# Tuning an antibody against a tick microplusin

On a helix of a putative microplusin from Ixodes, between a histidine and a tryptophan, sits a lysine that offers a binder both a greasy stem and a charged tip. This protein is our target, and the binder is an antibody Fv.

Target sequence: MKALLFTMTALLLCYSSVSLDYCELEYPDLHKWAVCVGLHSSVNLRTRILEVGKTLSCRNFLCTFGKFCLEGSPDMVLPVHFTAERIAELVTLWKECNLGN

Starting design: VH: EVQLVESGGGLVQPGGSLRLSCAASGFTFRYSIDNWVRQAPGKGLEWVSYILSRGSFIYYADSVKGRFTISRDNAKNSLYLQMNSLRAEDTAVYYCARDWEKTPDPDEYEYENYWGQGTLVTVSS VL: DIVMTQSPLSLPVTPGEPASISCRSSQSLNLFGLDPMLDWYLQKPGQSPQLLIYLADRRASGVPDRFSGSGSGTDFTLKISRVEAEDVGVYYCMQHLLTYTFGQGTRLEIK

Modelled complex:
Amino acid sequence: MKALLFTMTALLLCYSSVSLDYCELEYPDLHKWAVCVGLHSSVNLRTRILEVGKTLSCRNFLCTFGKFCLEGSPDMVLPVHFTAERIAELVTLWKECNLGN
Amino acid sequence: EVQLVESGGGLVQPGGSLRLSCAASGFTFRYSIDNWVRQAPGKGLEWVSYILSRGSFIYYADSVKGRFTISRDNAKNSLYLQMNSLRAEDTAVYYCARDWEKTPDPDEYEYENYWGQGTLVTVSS
Amino acid sequence: DIVMTQSPLSLPVTPGEPASISCRSSQSLNLFGLDPMLDWYLQKPGQSPQLLIYLADRRASGVPDRFSGSGSGTDFTLKISRVEAEDVGVYYCMQHLLTYTFGQGTRLEIK
């Protein structure tokens, strides 16, 4: 029981340490990431990003994610605005959008 | 004055390899999008690949993916294209092109764009 | 994936007359509030390409004000209000959402 719980906790910590740290990107990289998110995200995620962007007076995804960085770290800010399912999609897109054709 | 100078072109047999270089001078761009674009004789422009200034995002055209590798050395202000498994249809003038974003502010987004003179790659028996 | 279609492919013009070049993309280039990812380039005879217009309607540095761009979504236009002899060459539109695609080119010639 304790060993299984510790293993599950260690796996969750490893998963969360593959962090979505878009705040470490310089703006050219953040720009390309924002485009990639726009191209490959689900309608559900895109719609939510646009809703949050309106509340932040943002005209685009780049502004929205930039203002998230002013609020705090992604680990603290993203749960305020997104469900766990949406955050998991963002983590997937972070990995997929770093390399490509 | 900003200049981009390609080098490394030449004649190579099908299946061979070649490495192109692009040296920049004039001043150093820290935040840039560096491209290779090619033009087959008598044809239009075809984008080949780009790499962002930190090397974090790399994209290729489908026609070269798996055969070509773009890389960058910021300390030398240089861009490279490693071309492997070359085919006759890769015959072209290869240009390097650099887009420099003047500001990180998305509301004041401006580009400067620079191109080299090109280097000829001929793939034939 | 994104196909860029230019029209016309050949454009003979008398000096002093206007010219217009159309570019159509297979999908929208305005993504999620971003400006249209559409640029225009000119390749003069024997020269490397040079940027004329970026983000559909912004003139690049040093480009004369007789060049203007317009459009959004899938339909874009480059206009030259009064063609000069130095404007001869091949004009390309290019989308740059994620990967890049050039149009086929429009050859502008003096008649």

All structures and binding effects here are computed, and none is measured. Antibody residues are labelled VH or VL, and numbering runs sequentially along each chain. Each candidate is built from, and compared with, the baseline, meaning the best design so far.

## Candidate 1

The model says VH glutamate 101 to methionine, together with VL methionine 37 to proline, weakens the interface. The pair removes a charge from CDR-H3 and constrains the CDR-L1 backbone. Neither this candidate nor the start docks convincingly, so contacts cannot explain the loss.

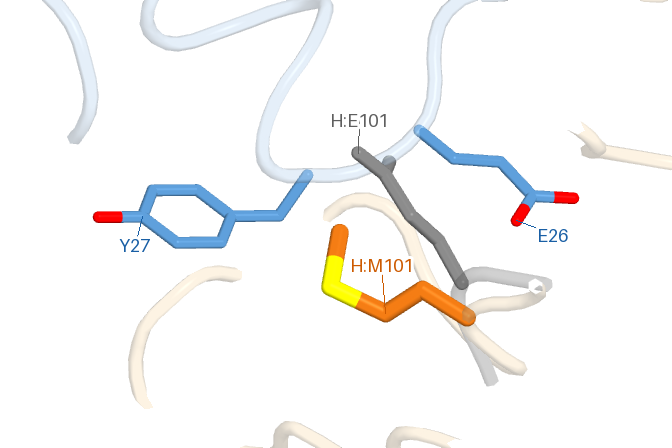
VH glutamate 101 to methionine near target Glu26 and Tyr27, with the old binder laid onto the new pose (old side chain gray, new orange, target blue). Dashes in these pictures mark polar contacts in a single prediction; the text follows the consensus of the predictions, so the two can differ.

## Candidate 2

The VH tyrosine 31 to leucine variant is predicted to bind about as well as the baseline. Its placement stays uncertain with either side chain in CDR-H1, and the start is kept.

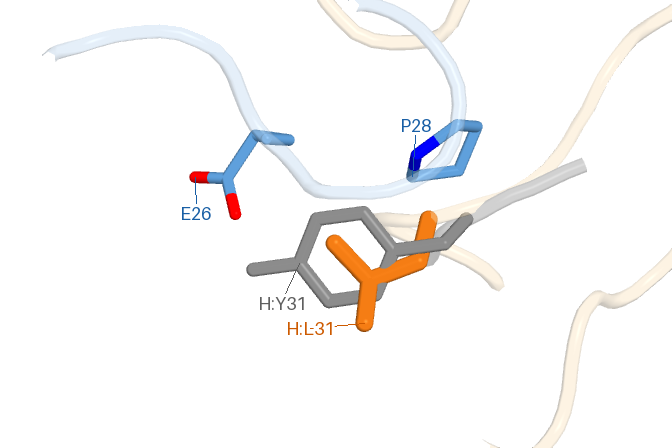
VH tyrosine 31 to leucine beside target Glu26 and Pro28.

## Candidate 3

Computed scoring places VH tyrosine 59 to phenylalanine with VH proline 104 to leucine below the baseline. CDR-H2 loses a hydroxyl and CDR-H3 a rigid ring, but no reliable pose shows which matters.

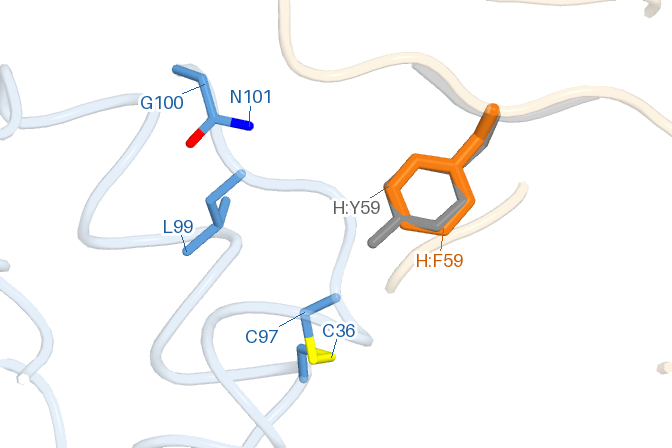
VH tyrosine 59 to phenylalanine near target Cys97, Gly100 and Asn101.

## Candidate 4

For VL leucine 98 to methionine, predicted binding is lower. A flexible side chain replaces a branched one in CDR-L3, with the docking still unresolved.

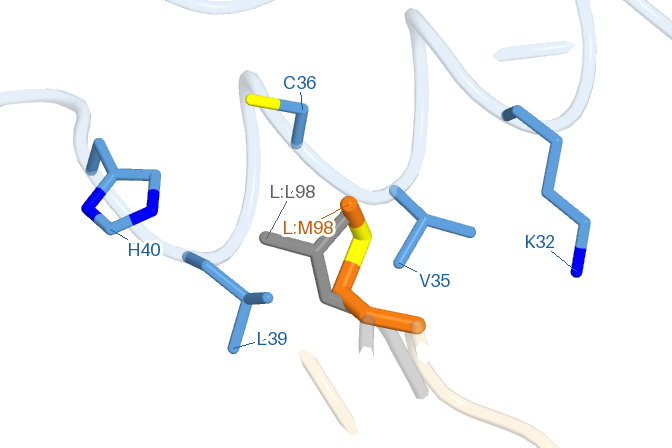
VL leucine 98 to methionine near target Val35, Cys36 and Leu39.

## Candidate 5

The model says VL leucine 97 to arginine weakens the interface. CDR-L3 gains a long, positive side chain, but there are no trustworthy contacts to interpret.

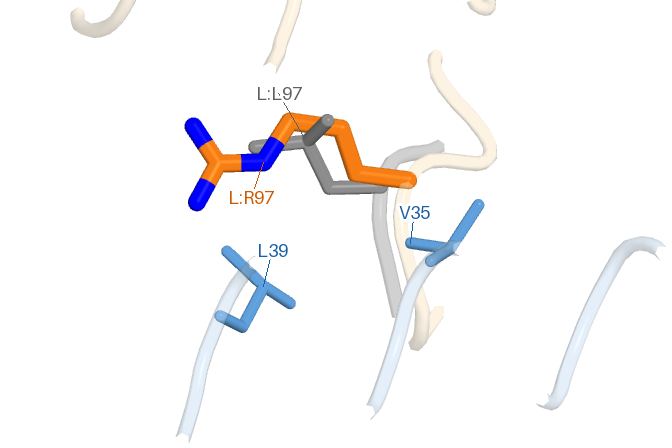
VL leucine 97 to arginine beside target Val35 and Leu39.

## Candidate 6

The variant with VH tyrosine 31 to serine and VL glycine 33 to serine is predicted to bind better, and both mutations are carried forward. A well-defined pose appears. VH Ser31 hydrogen-bonds to target Glu26 and rests against it and Pro28, while VL Ser33 in CDR-L1 grazes target Arg59 and Asn60. Small polar side chains plausibly suit these largely polar patches, though this candidate cannot divide the credit.

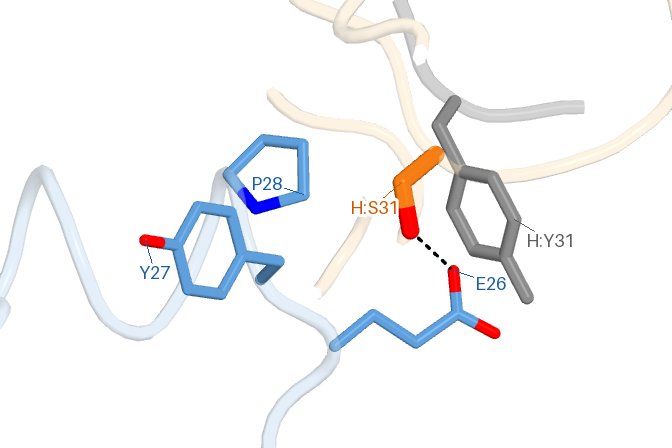
VH tyrosine 31 to serine beside target Glu26, Tyr27 and Pro28.

## Candidate 7

Computed scoring puts VL leucine 97 to glutamine far above the baseline, so it is kept. The leucine only skims target Val35 and Leu39, whereas the glutamine lies against Leu39 and its backbone hydrogen-bonds to target Lys32. Elsewhere, VH Ser56 and VH Phe57 engage target Asp29 and VL Met37 meets target Val35, although VH Ile33 leaves Lys32. The gain may reflect a resettling of the whole interface.

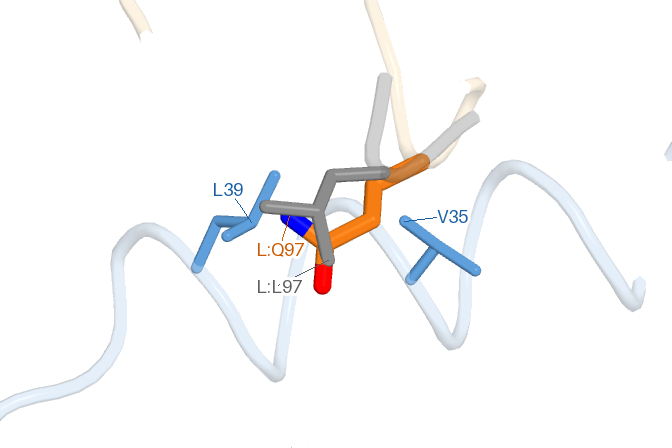
VL leucine 97 to glutamine beside target Val35 and Leu39.

## Candidate 8

For VL tyrosine 100 to arginine, predicted binding is far lower. This CDR-L3 tyrosine only brushes target Lys32, yet with arginine the pose becomes unreliable. Repulsion between two positive charges may add to the cost of losing the ring.

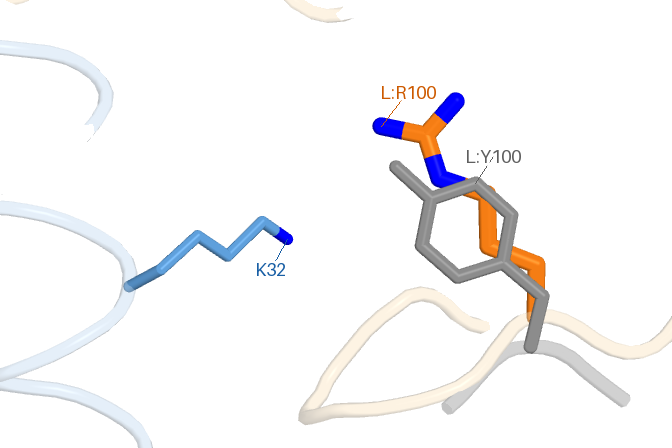
VL tyrosine 100 to arginine beside target Lys32.

## Candidate 9

The model says VL serine 33 to glycine greatly weakens the interface. The serine rests on target Asn60, and reverting it alone leaves no dependable pose. This isolates its value in the baseline, perhaps because glycine makes CDR-L1 too flexible.

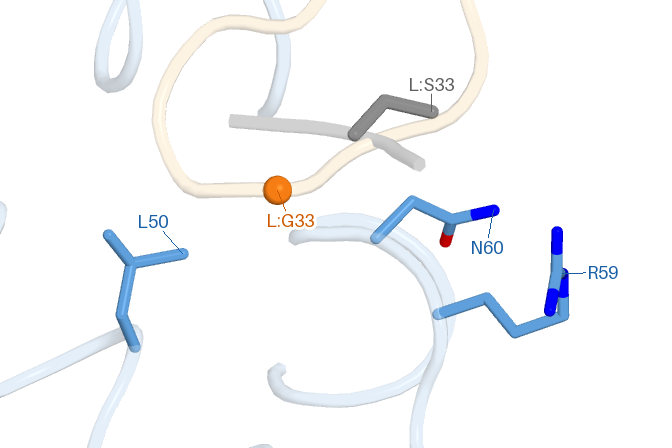
VL serine 33 to glycine, laid onto the earlier design's pose near target Arg59 and Asn60.

## Candidate 10

The variant with VL phenylalanine 32 to valine and VL serine 33 to glycine is predicted to bind far worse. The CDR-L1 phenylalanine covers target Val35, Gly38, Leu39 and Phe61. Valine keeps the backbone hydrogen bond to Phe61 but misses Leu39, and the glycine hardly reaches target Asn60. Among other shifts, VH Asp107 gains a salt bridge to target Lys67, while VL Arg58 approaches the like-charged target Arg59. Since the glycine is costly alone, valine's share is unknown.

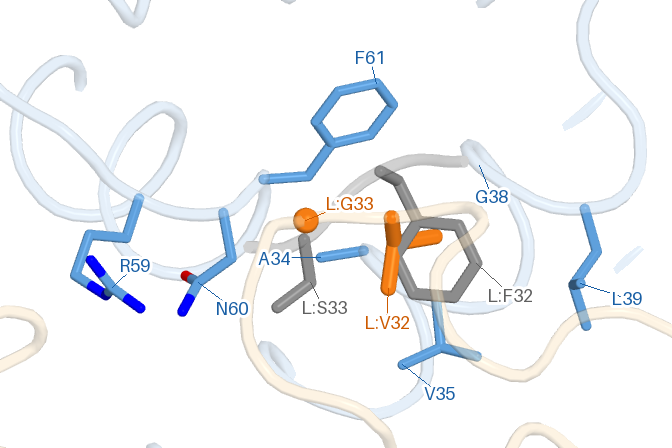
VL phenylalanine 32 to valine and serine 33 to glycine near target Val35, Asn60 and Phe61.

## Candidate 11

Computed scoring places VH tyrosine 59 to leucine with VL leucine 98 to proline far below the baseline. Beforehand, VH Tyr59 lies on target Gly100 and Asn101, and VL Leu98 on target Val35, Cys36 and Leu39. With both patches altered, the antibody has no clear placement, and either mutation could be responsible.

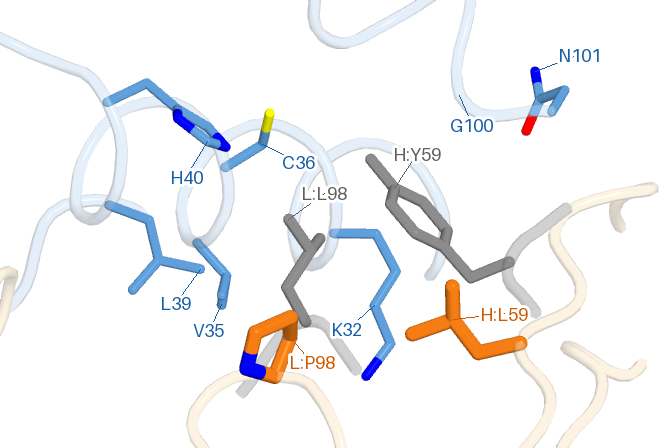
VL leucine 98 to proline and VH tyrosine 59 to leucine with target Cys36, Leu39 and Asn101.

## Candidate 12

For VH threonine 103 to lysine, predicted binding is steady, and the baseline stands. The threonine skims target Tyr27, the lysine finds no lasting partner, and VH Glu101 slips off Tyr27. This edge of CDR-H3 seems to contribute little.

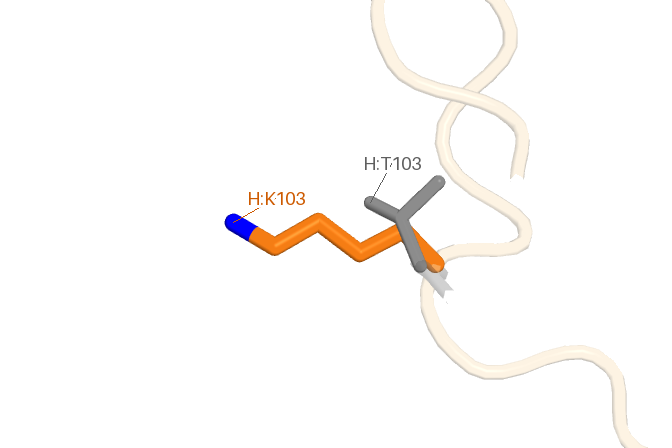
VH threonine 103 to lysine, with no target residue close enough to draw.

## Candidate 13

The model says VL tyrosine 100 to valine weakens the interface. Valine loses the light touch on target Lys32. Some packing appears elsewhere, but VH Phe57 leaves target Asp29 and VL Phe32 loses its backbone bond to target Phe61. As arginine also fares poorly here, the ring may support the surrounding interface.

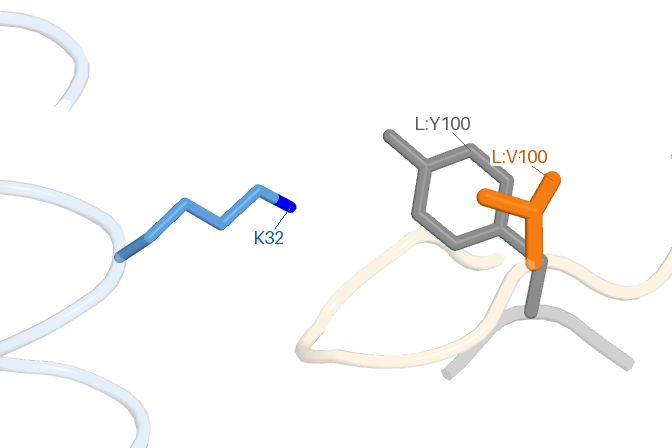
VL tyrosine 100 to valine near target Lys32.

## Candidate 14

The variant with VL phenylalanine 32 to glutamine and VL leucine 98 to tyrosine is predicted to bind far worse. Glutamine gives up target Gly38 and Leu39, and tyrosine gives up target Val35. VH residues 58 to 60 also lose contacts with target Asn101. The hydrophobic helix face probably suits the original nonpolar pair better, though the two effects are not separated.

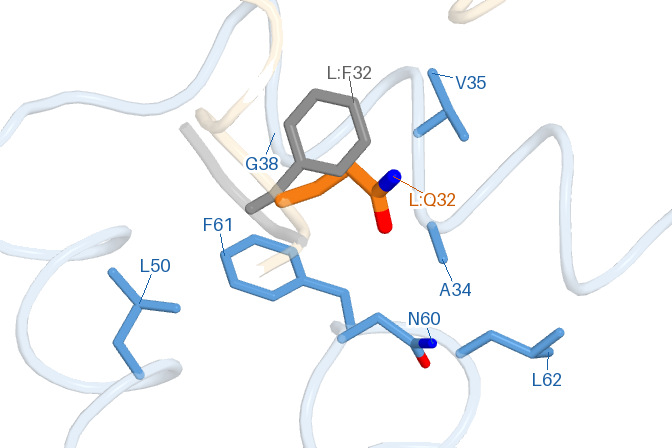
VL phenylalanine 32 to glutamine near target Val35, Gly38 and Phe61.

## Candidate 15

Computed scoring puts VL leucine 98 to proline far below the baseline. The leucine's fit against target Val35, Cys36 and Leu39 gives way to an uncertain pose, perhaps because proline is shorter and bends CDR-L3. This mutation alone could account for candidate 11.

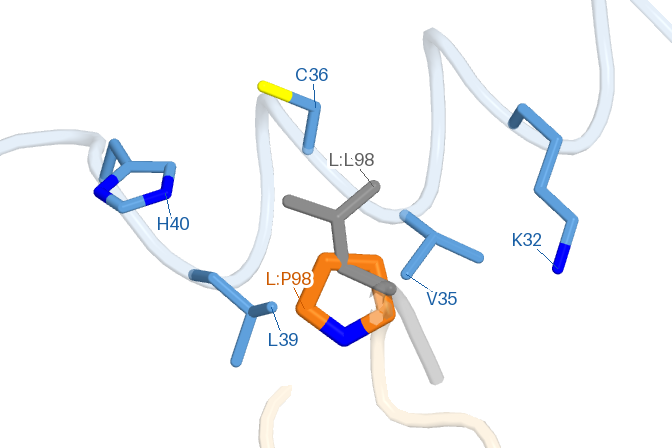
VL leucine 98 to proline near target Val35, Cys36 and Leu39.

## Candidate 16

For VH serine 31 to alanine, predicted binding is steady, so serine stays. Serine touches target Pro28, and alanine touches both Pro28 and Glu26. Added packing elsewhere accompanies loss of the VL Phe32 backbone bond to target Phe61. The hydroxyl appears dispensable.

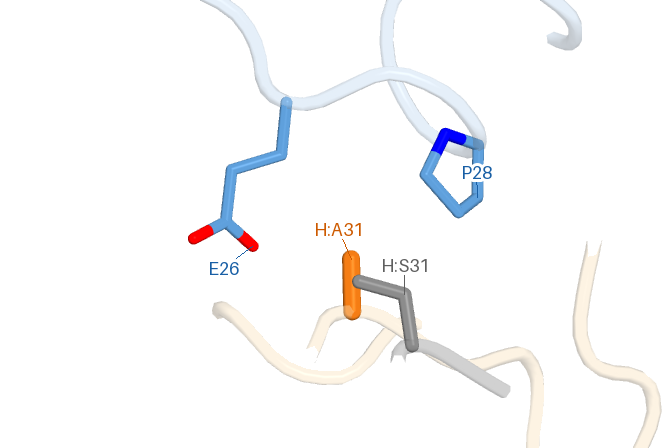
VH serine 31 to alanine beside target Glu26 and Pro28.

## Candidate 17

The model says VH leucine 52 to glycine strengthens the interface, and it joins the baseline. The CDR-H2 leucine presses on target Pro28, Asp29 and Lys32, while glycine scarcely reaches Asp29. However, VH Ser53 now hydrogen-bonds to Asp29 through both backbone and side chain, and VH Ile33 regains Lys32. Removing bulk may let these neighbours settle closer, outweighing hydrogen bonds lost by VH Ser56, VL Phe32 and VL Gln97.

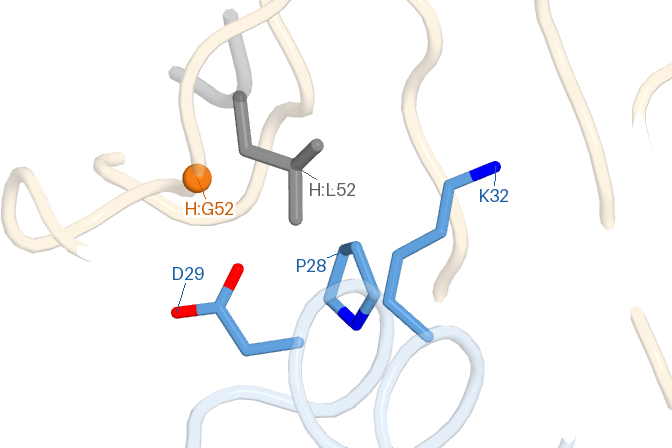
VH leucine 52 to glycine near target Pro28, Asp29 and Lys32.

## What this target wants from a binder

The best design overall is candidate 17, which differs from the start by VH Ser31, VH Gly52, VL Ser33 and VL Gln97. It has a confidently modelled interface and is predicted to bind far better than the start.

Final design: VH: EVQLVESGGGLVQPGGSLRLSCAASGFTFRSSIDNWVRQAPGKGLEWVSYIGSRGSFIYYADSVKGRFTISRDNAKNSLYLQMNSLRAEDTAVYYCARDWEKTPDPDEYEYENYWGQGTLVTVSS VL: DIVMTQSPLSLPVTPGEPASISCRSSQSLNLFSLDPMLDWYLQKPGQSPQLLIYLADRRASGVPDRFSGSGSGTDFTLKISRVEAEDVGVYYCMQHQLTYTFGQGTRLEIK

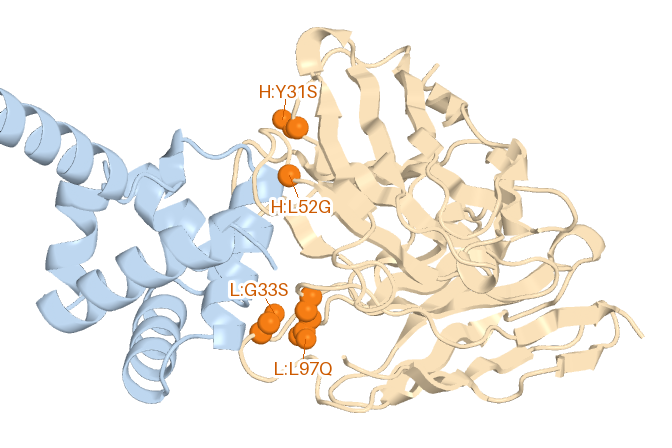
The final complex, with the target pale blue, the binder pale orange and the mutated side chains as orange spheres.

The predictions favor nonpolar cover for the target helix around Val35 and Leu39, supplied by aromatic VL Phe32 and branched VL Leu98, with neutral VL Gln97 alongside. Target Lys32, the lysine we began with, is met by the rings of VH Tyr50, VH Phe57 and VL Tyr100, the last also hydrogen-bonding to it.

At the polar margins, they favor serine at VL 33 against target Asn60, and glycine at VH 52, where neighbouring VH Ser53 bonds to target Asp29. Serine and alanine serve about equally at VH 31. The final model also pairs VH Arg54 with target Glu26, VL Asp35 with target Arg59, and the backbones of VH Phe57 and VH Ile58 with target Asn98 and Asn101, although no candidate mutates these positions.

The predictions disfavor glycine at VL 33, proline at VL 98, and arginine or valine at VL 100. Arginine at VL 97 and methionine at VL 98 also look best avoided, though both are tried only in the poorly docked starting design.